The target is a ketosteroid isomerase-related protein from Nitratireductor.

Target sequence: MSQLETRSLVERFLTALNAADWDAATTLVAEDAAIDLPGEERVIGADKLHWYLGQTGRQYRFHVSDLEILVSESGVRAAAEFTLTRNYVDSSDLPEQIRGQSVALQGAIMFEVDDGKITRMTRYERPAE

Starting minibinder: SIKELREQAKKDLHDDIKQIVEEHKEAGDDSKDAQNELNERISEAMSKYRRALQKIDELEAQQ

A model of the two together, with the target as the first chain:
Amino acid sequence: MSQLETRSLVERFLTALNAADWDAATTLVAEDAAIDLPGEERVIGADKLHWYLGQTGRQYRFHVSDLEILVSESGVRAAAEFTLTRNYVDSSDLPEQIRGQSVALQGAIMFEVDDGKITRMTRYERPAE
Amino acid sequence: SIKELREQAKKDLHDDIKQIVEEHKEAGDDSKDAQNELNERISEAMSKYRRALQKIDELEAQQ
Repeated sequence: MSQLETRSLVERFLTALNAADWDAATTLVAEDAAIDLPGEERVIGADKLHWYLGQTGRQYRFHVSDLEILVSESGVRAAAEFTLTRNYVDSSDLPEQIRGQSVALQGAIMFEVDDGKITRMTRYERPAE
Repeated sequence: SIKELREQAKKDLHDDIKQIVEEHKEAGDDSKDAQNELNERISEAMSKYRRALQKIDELEAQQ
């Protein structure tokens, strides 16, 4: 894959996540992709990721902003750095103490890509500031 | 029943978050580090809840 193709793939993935379009996001992920998310067991494949995104989306919306994308010389690796905002849904299904609360984090995702698909993804995060 | 298991998991989440927030308030610490720890504990409780739901979904699929 070219550097431009890899950048486009990462941009489309994060755009889909911001839109809460789990179908669009996971279409870009390989069926056997290795996905490591903070505090979670490793997720294998696009279908498992779709389930996790759906569950997480019932609890909070997240929004990626201040995006910087770095792509390796070969185009097979990429990194995204961003501000991650979690907005807990204002729903009676959630504990009263967290309804509608917002948390800001600094985040990064390391990507490996092949044949137009994300094959490996590792997200890191820390408190903002 | 599956329905009862889901309701218990939801109740456990509510109890966990209530306790986490009460402990934070009782500590009386308004520092950024204390707020970050609170947010981390809440995130951990939410992950525990999601894992419980996954286990319940697996049980339902076996029926």

Every structure and binding outcome described here is a computed prediction, not a measurement.

## Met46 in the second helix

The first variant makes M46F in the starting design, which is the template until something surpasses it. The binder's Met46 rests against the target's Gln59, Tyr88 and Ile98.

Predicted affinity is essentially unchanged, so the template stays. Phenylalanine keeps those neighbors and also reaches the target's Leu94, but extra nonpolar bulk seems to count for little here.

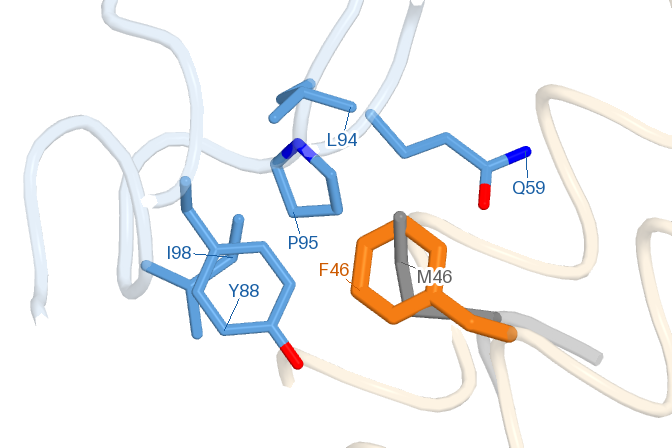
M46F beside the target's Gln59, Tyr88, Leu94 and Ile98, with the old side chain gray, the new one orange and target residues blue. In every panel, a dashed line is a polar contact in that particular model; the text counts only contacts that most of the models share.

## Positions 14, 43, 46 and 51

Next comes H14L+S43E+M46N+R51T. In the first helix, His14 hydrogen-bonds to the backbone of the target's Asp93 and lies against Leu94 and Pro95. Ser43 grazes the target's Arg86 and Tyr88, Met46 sits as before, and Arg51 has no lasting partner.

The result is a predicted loss, and the template is kept. Glu43 hydrogen-bonds to the target's Tyr60 and Tyr88, and Asn46 to Gln59 and Tyr88. Leu14, however, retains only Pro95. The new polar contacts may not make up for a looser hold on that target loop.

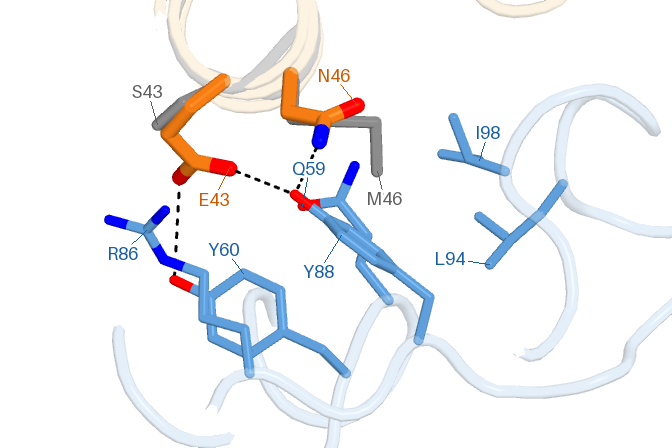
M46N and S43E near the target's Gln59, Tyr60, Arg86 and Tyr88.

## Asn39 beside a strand

N39M replaces a second-helix asparagine that leans on Val103, in a strand of the target.

This is expected to reduce affinity sharply and is dropped. The binder no longer has a reliable modeled position on the target. A nonpolar residue would seem to suit a valine neighbor, so the contacts offer no explanation, though methionine may simply be too long.

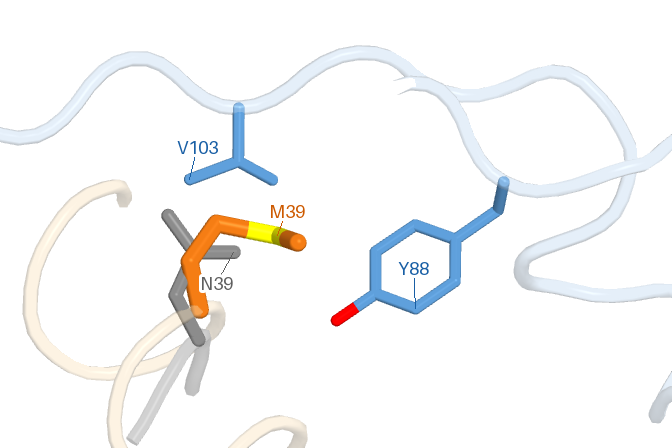
N39M with the target's Tyr88 and Val103.

## Tyr49 at the margin

Y49K changes a tyrosine that only brushes the target's Gln59.

Predicted affinity is lower, and Tyr49 stays. The lysine makes glancing contact with the target's Gln59 and Asp93, while the binder's Arg50 stops resting against Gln59. The tyrosine may matter indirectly, by supporting its neighbor.

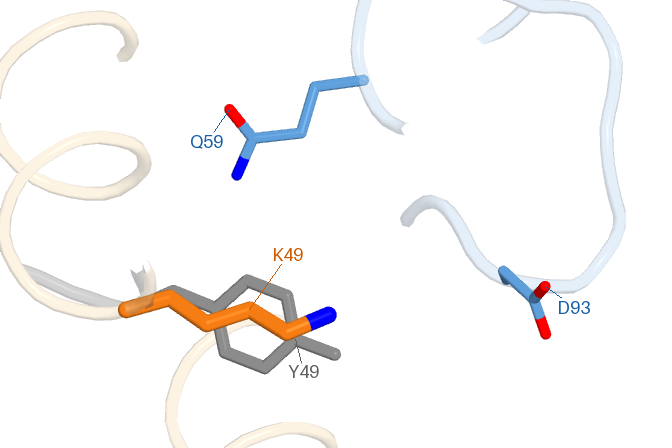
Y49K with the target's Gln59 and Asp93.

## Positions 10, 18 and 36

In K10W+K18R+N36D, the binder's Lys10 starts out in a salt bridge with the target's Asp93. Lys18 skims the target's Gln97, and Asn36 lies against Pro127.

A large predicted loss rules this variant out, and its placement on the target is uncertain. Tryptophan cannot pair with the charge of Asp93, which is one plausible cause, but the other replacements could contribute.

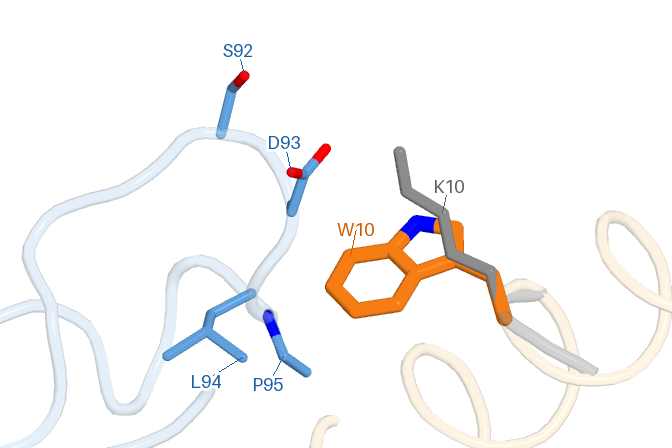
K10W, laid onto the template's pose, beside the target's loop from Ser92 to Pro95.

## Positions 10, 32 and 50

K10V+K32N+R50K alters Lys10, the partner of the target's Asp93, and Lys32, which just reaches the target's Ala128 and Glu129. It also replaces Arg50, which forms a salt bridge with the target's Glu40, hydrogen-bonds to Gln59 and lies along Gln55.

Predicted affinity falls steeply, leaving the template in place. No dependable binding arrangement emerges. Valine removes the charge at position 10, and lysine at 50 lacks arginine's broad hydrogen-bonding tip. Either could be costly.

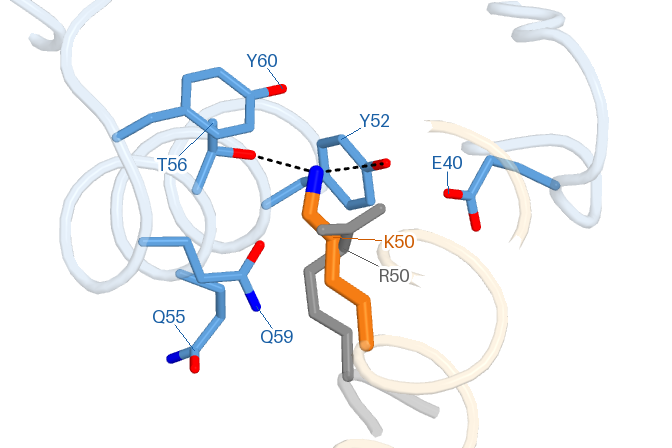
R50K among the target's Glu40, Tyr52, Gln55, Thr56 and Gln59.

## Positions 14, 18, 32 and 53

H14M+K18L+K32I+L53F replaces His14, on the target's Asp93–Pro95 loop, and three residues at the fringe. Lys18 is near the target's Gln97, Lys32 near Glu129, and Leu53 near Trp51 and Gln55.

The combination is expected to reduce affinity greatly and is set aside. With no trustworthy model of the complex, the cause stays open. Losing the ring at position 14 and swapping two lysines for greasy residues are both candidates.

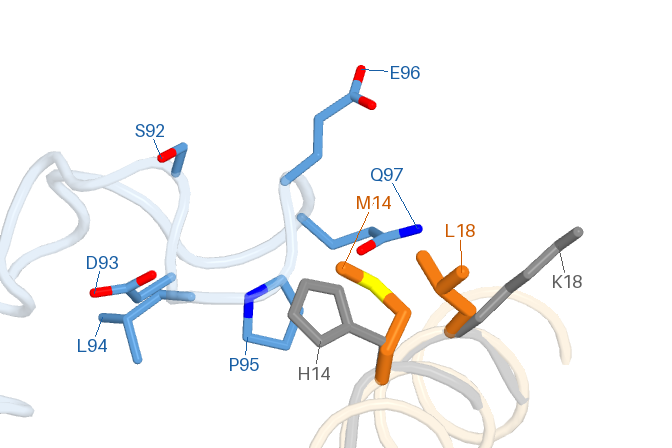
H14M and K18L, laid onto the template's pose, along the target's loop from Ser92 to Gln97.

## Ile17 in the first helix

I17E puts a charge in place of an isoleucine that touches the target's Pro95.

Predicted affinity holds about level, and the template keeps isoleucine. Glu17 still meets Pro95, though the binder's Lys10, Leu13 and His14 each give up some packing against that loop. Meanwhile, its Ser43 gains a hydrogen bond to the target's Arg86, and its Arg50 reaches the target's Tyr52. The changes appear to offset each other.

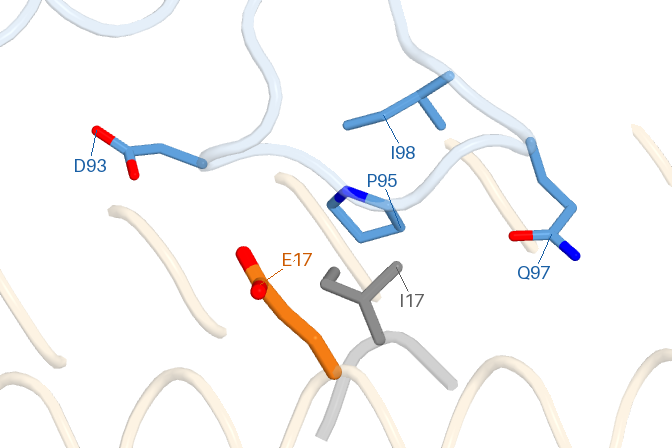
I17E near the target's Asp93, Pro95, Gln97 and Ile98.

## Positions 13, 32, 42 and 49

L13E+K32D+I42L+Y49H involves two nonpolar contacts: Leu13 with the target's Pro95, and Ile42 with the target's Ile98. Lys32 and Tyr49 lightly touch the target's Glu129 and Gln59, respectively.

Predicted affinity is far lower, so nothing carries forward. The model cannot place this binder with confidence. New acidic residues near the target's Asp93 loop and Glu129 could be repelled, although no single replacement can be blamed.

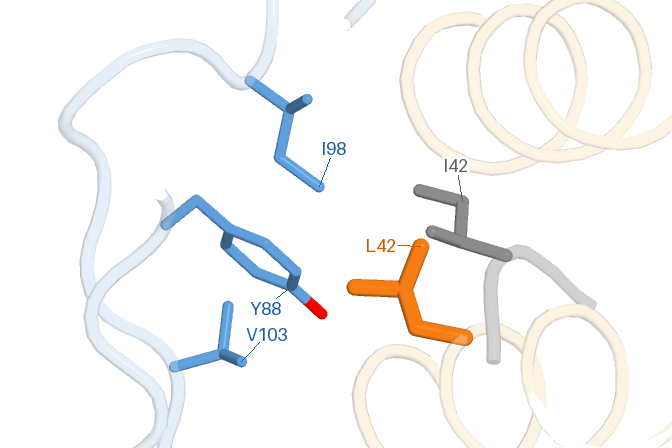
I42L with the target's Tyr88, Ile98 and Val103.

## Along the second helix

I42V+M46R+R50S runs down one face of the binder. Ile42 and Met46 both touch the target's Ile98, and Arg50 links the target's Glu40 and Gln59.

This brings a large predicted loss and is discarded. The docking geometry is left unresolved. Serine is probably too short to take over from Arg50, while the other replacements trim one nonpolar side chain and put a charge on another.

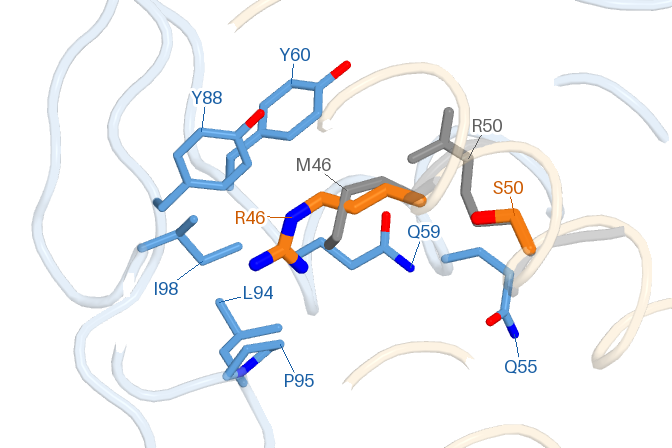
M46R and R50S, laid onto the template's pose, with the target's Gln55, Gln59, Tyr88 and Ile98.

## His14 on its own

H14F changes only the histidine that hydrogen-bonds to the backbone of the target's Asp93 and touches Leu94 and Pro95.

Predicted affinity is higher, and this variant becomes the template. The hydrogen bond disappears, but Phe14 lies against the target's Asp93, Leu94 and Pro95 together. A flat, nonpolar ring seems to suit this loop better than a polar one, and it covers more than the earlier leucine did.

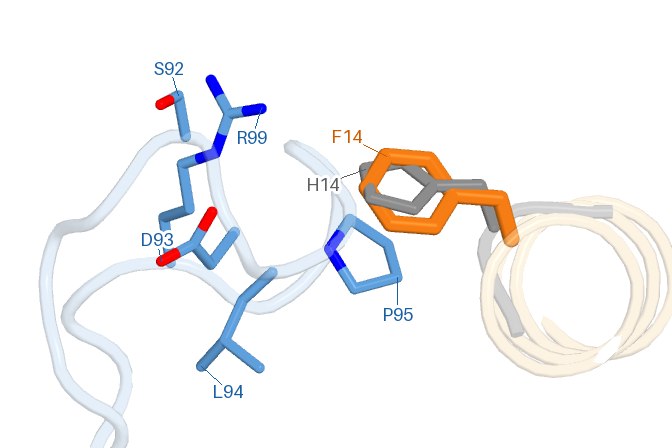
H14F against the target's Asp93, Leu94 and Pro95.

## Positions 43, 44 and 54

The next variant is S43Y+E44Q+Q54Y. Ser43 hardly reaches the target's Arg86 and Tyr88, Glu44 has no stable contact, and Gln54 rests on the target's Trp51.

A predicted gain makes this the new template. Tyr43 hydrogen-bonds to the backbone of the target's Pro38 and lies against Pro38 and Arg86. Tyr54 spans the target's Lys48 and Trp51, while Gln44 stays clear of the interface. The binder's Ile42 and Leu53 also settle against the target's Tyr88 and Trp51, respectively. The tyrosines probably fill space the smaller residues left open, though their contributions cannot be separated.

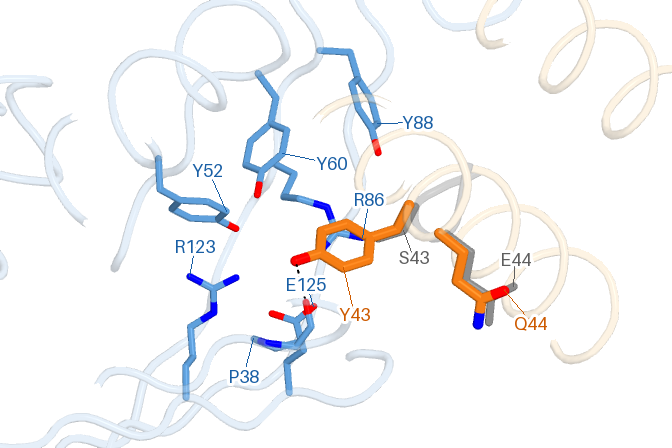
S43Y and E44Q near the target's Pro38, Tyr60, Arg86 and Tyr88.

## Positions 14, 42 and 49

F14A+I42A+Y49V shrinks three side chains. Phe14 covers the target's Asp93–Pro95 loop, Ile42 meets the target's Tyr88 and Ile98, and Tyr49 grazes Gln55 and Gln59.

Predicted affinity drops a long way, and the template stands. Ala14 only skims Pro95, and Ala42 only skims Ile98. Farther along, the binder's Asp57 trades its hydrogen bond to the target's Trp51 for one to Gln55. The loss of nonpolar contact is the likely cost.

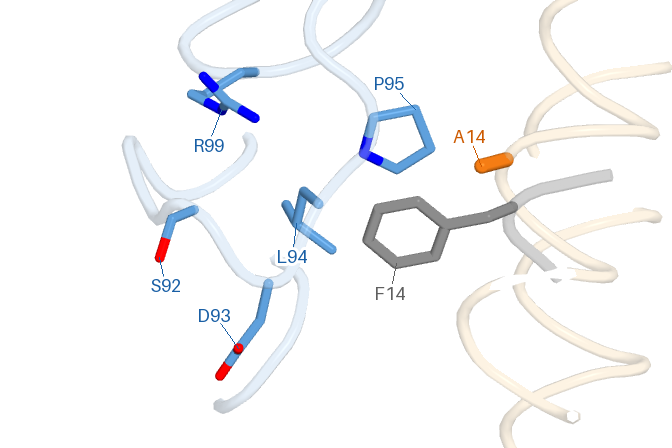
F14A beside the target's Asp93, Leu94 and Pro95.

## Positions 14, 50 and 57

F14L+R50L+D57S replaces Phe14 on the loop and Asp57, which hydrogen-bonds to the target's Trp51. It also replaces Arg50, which now lies along the target's Tyr52, Gln55 and Thr56 while bonding to Glu40 and Gln59.

The changes are expected to reduce affinity substantially and are not kept. Leu14 again reaches only Pro95, Leu50 retains Tyr52 and Gln55 without any polar bonds, and Ser57 scarcely meets Trp51. The salt bridge from the binder's Lys10 to the target's Asp93 also goes. Weakened contacts on both helices probably add up.

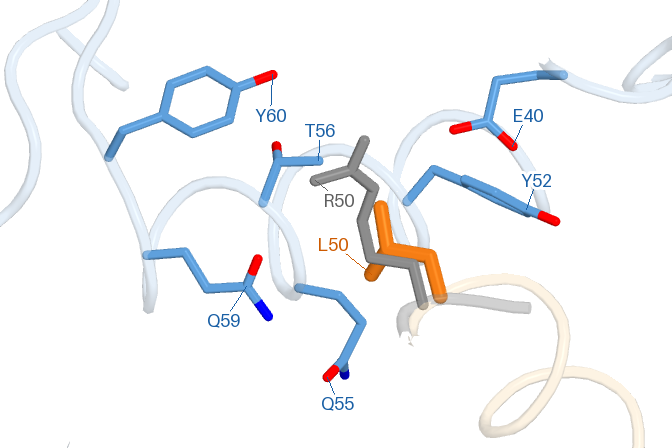
R50L among the target's Glu40, Tyr52, Gln55 and Gln59.

## Positions 13, 32, 46 and 58

In L13F+K32H+M46A+E58M, Leu13 begins against the target's Pro95, and Lys32 in a salt bridge with the target's Glu129. Met46 touches the target's Gln59, Tyr88 and Ile98, while Glu58 has no persistent partner.

The set is expected to enhance affinity and becomes the template. Phe13 covers both Leu94 and Pro95 of the target, and His32 hydrogen-bonds to Glu129. Ala46 merely brushes Gln59, and Met58 stays out of contact. The binder's Ile17 now reaches the target's Ile98, and its Arg51 forms a salt bridge with the target's Glu40. The small alanine may leave room for the larger ring at 13, but neither is tested alone.

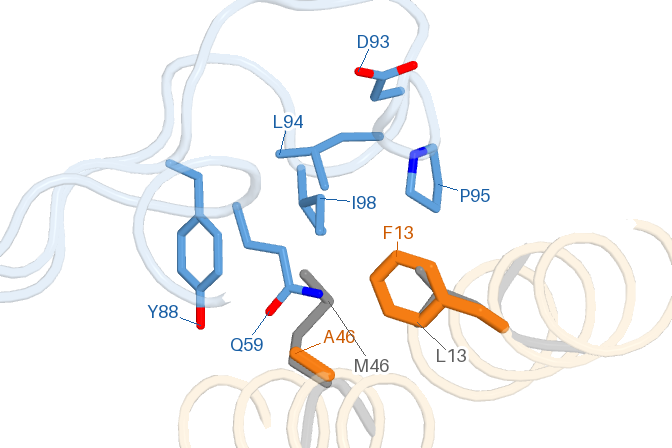
M46A and L13F with the target's Gln59, Tyr88, Leu94, Pro95 and Ile98.

## Arg50 on its own

R50H changes just the arginine that lies along the target's helix and bonds to its Glu40 and Gln59.

The predicted loss is large, so arginine stays. His50 hydrogen-bonds to the target's Tyr52 and the backbone of Thr56, but misses Glu40 and Gln59. The binder shifts, its Phe13 leaving the target's Leu94 and its His32 losing the bond to Glu129. Arginine's combination of reach, charge and hydrogen bonding appears to hold the binder in register.

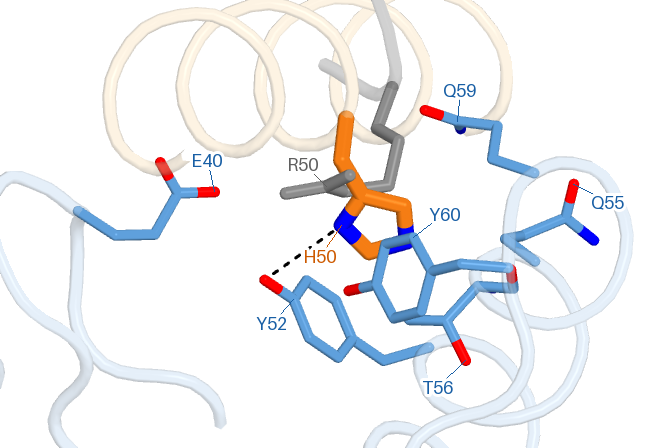
R50H among the target's Glu40, Tyr52, Thr56 and Gln59.

## Positions 13, 50, 54 and 57

F13I+R50W+Y54W+D57M replaces Phe13, on the target's Leu94 and Pro95, and Arg50, the partner of the target's Glu40 and Gln59. It also changes Tyr54 and Asp57, which both contact the target's Trp51.

Predicted affinity is much lower, and the template is retained. The model finds no convincing fit. Losing Arg50 may be enough to explain this, and two tryptophans could also crowd the target's helix.

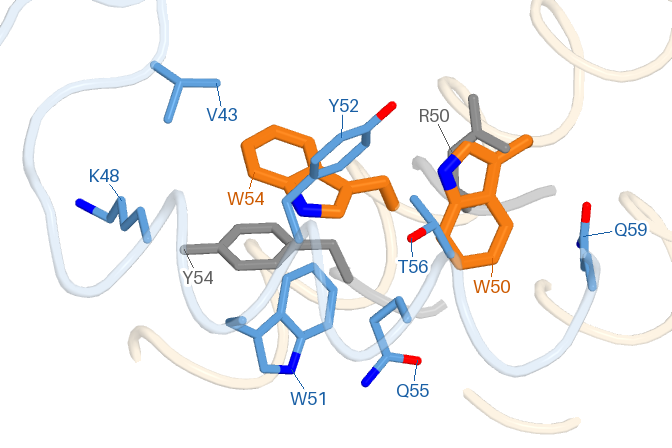
R50W and Y54W near the target's Lys48, Trp51, Tyr52 and Gln55.

## Positions 13, 14 and 33

F13Y+F14M+D33L alters both phenylalanines on the target's Leu94 and Pro95, along with Asp33, which makes no steady contact.

A steep predicted loss leaves the template unchanged. Tyr13 hydrogen-bonds to the target's Gln59 instead of covering the loop, and neither Met14 nor Leu33 holds a contact. The binder's Tyr43 also loses its bond to the target's Pro38. Giving up the nonpolar cover over the loop is the likeliest reason.

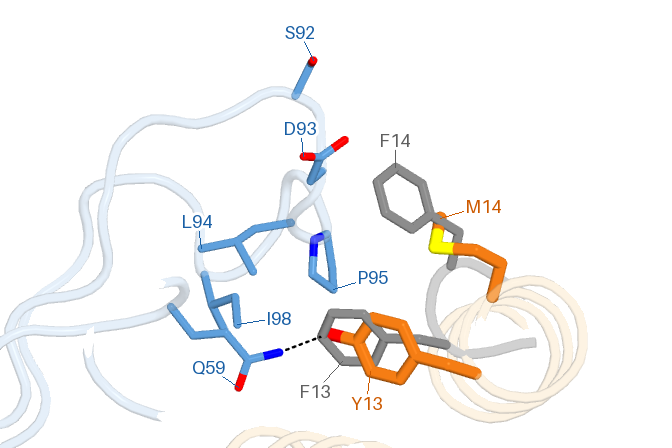
F13Y and F14M with the target's Gln59, Asp93, Leu94 and Pro95.

## What this target wants

The best design carries L13F+H14F+K32H+S43Y+E44Q+M46A+Q54Y+E58M. Its interface is modeled with confidence, and its predicted affinity is far higher than that of the starting design.

Final sequence: SIKELREQAKKDFFDDIKQIVEEHKEAGDDSHDAQNELNERIYQAASKYRRALYKIDMLEAQQ

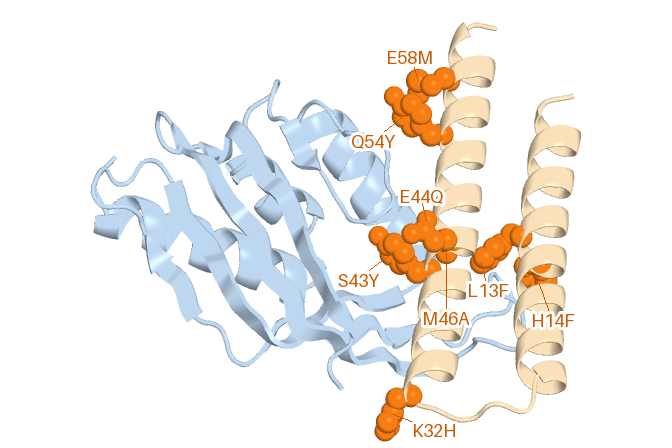
The final complex, with the target pale blue, the binder pale orange and side chains that differ from the start as orange spheres.

On the binder's first helix, the predictions favor nonpolar rings over the target's Leu94 and Pro95. Phe14 has direct support, while Phe13 arrives as part of a group. Lys10 complements them by pairing with the target's Asp93.

On the second helix, they favor Arg50 bridging the target's Glu40 and Gln59, since every variant that replaces it shows a large predicted loss. Tyrosines at 43 and 54, tested together, suit the target's Pro38 and Arg86 and its Lys48 and Trp51, respectively. Asp57 adds a hydrogen bond to that tryptophan, and Ile42 supplies nonpolar contact with the target's Tyr88 and Ile98. There is more freedom at binder position 46, which tolerates phenylalanine and holds alanine in the best design, and at 17, which tolerates glutamate.

The predictions argue against replacing Arg50, removing the ring at 14, or introducing methionine at 39 or lysine at 49. They also caution against choosing replacements for their hydrogen bonds alone, because several variants form new ones and still lose predicted affinity.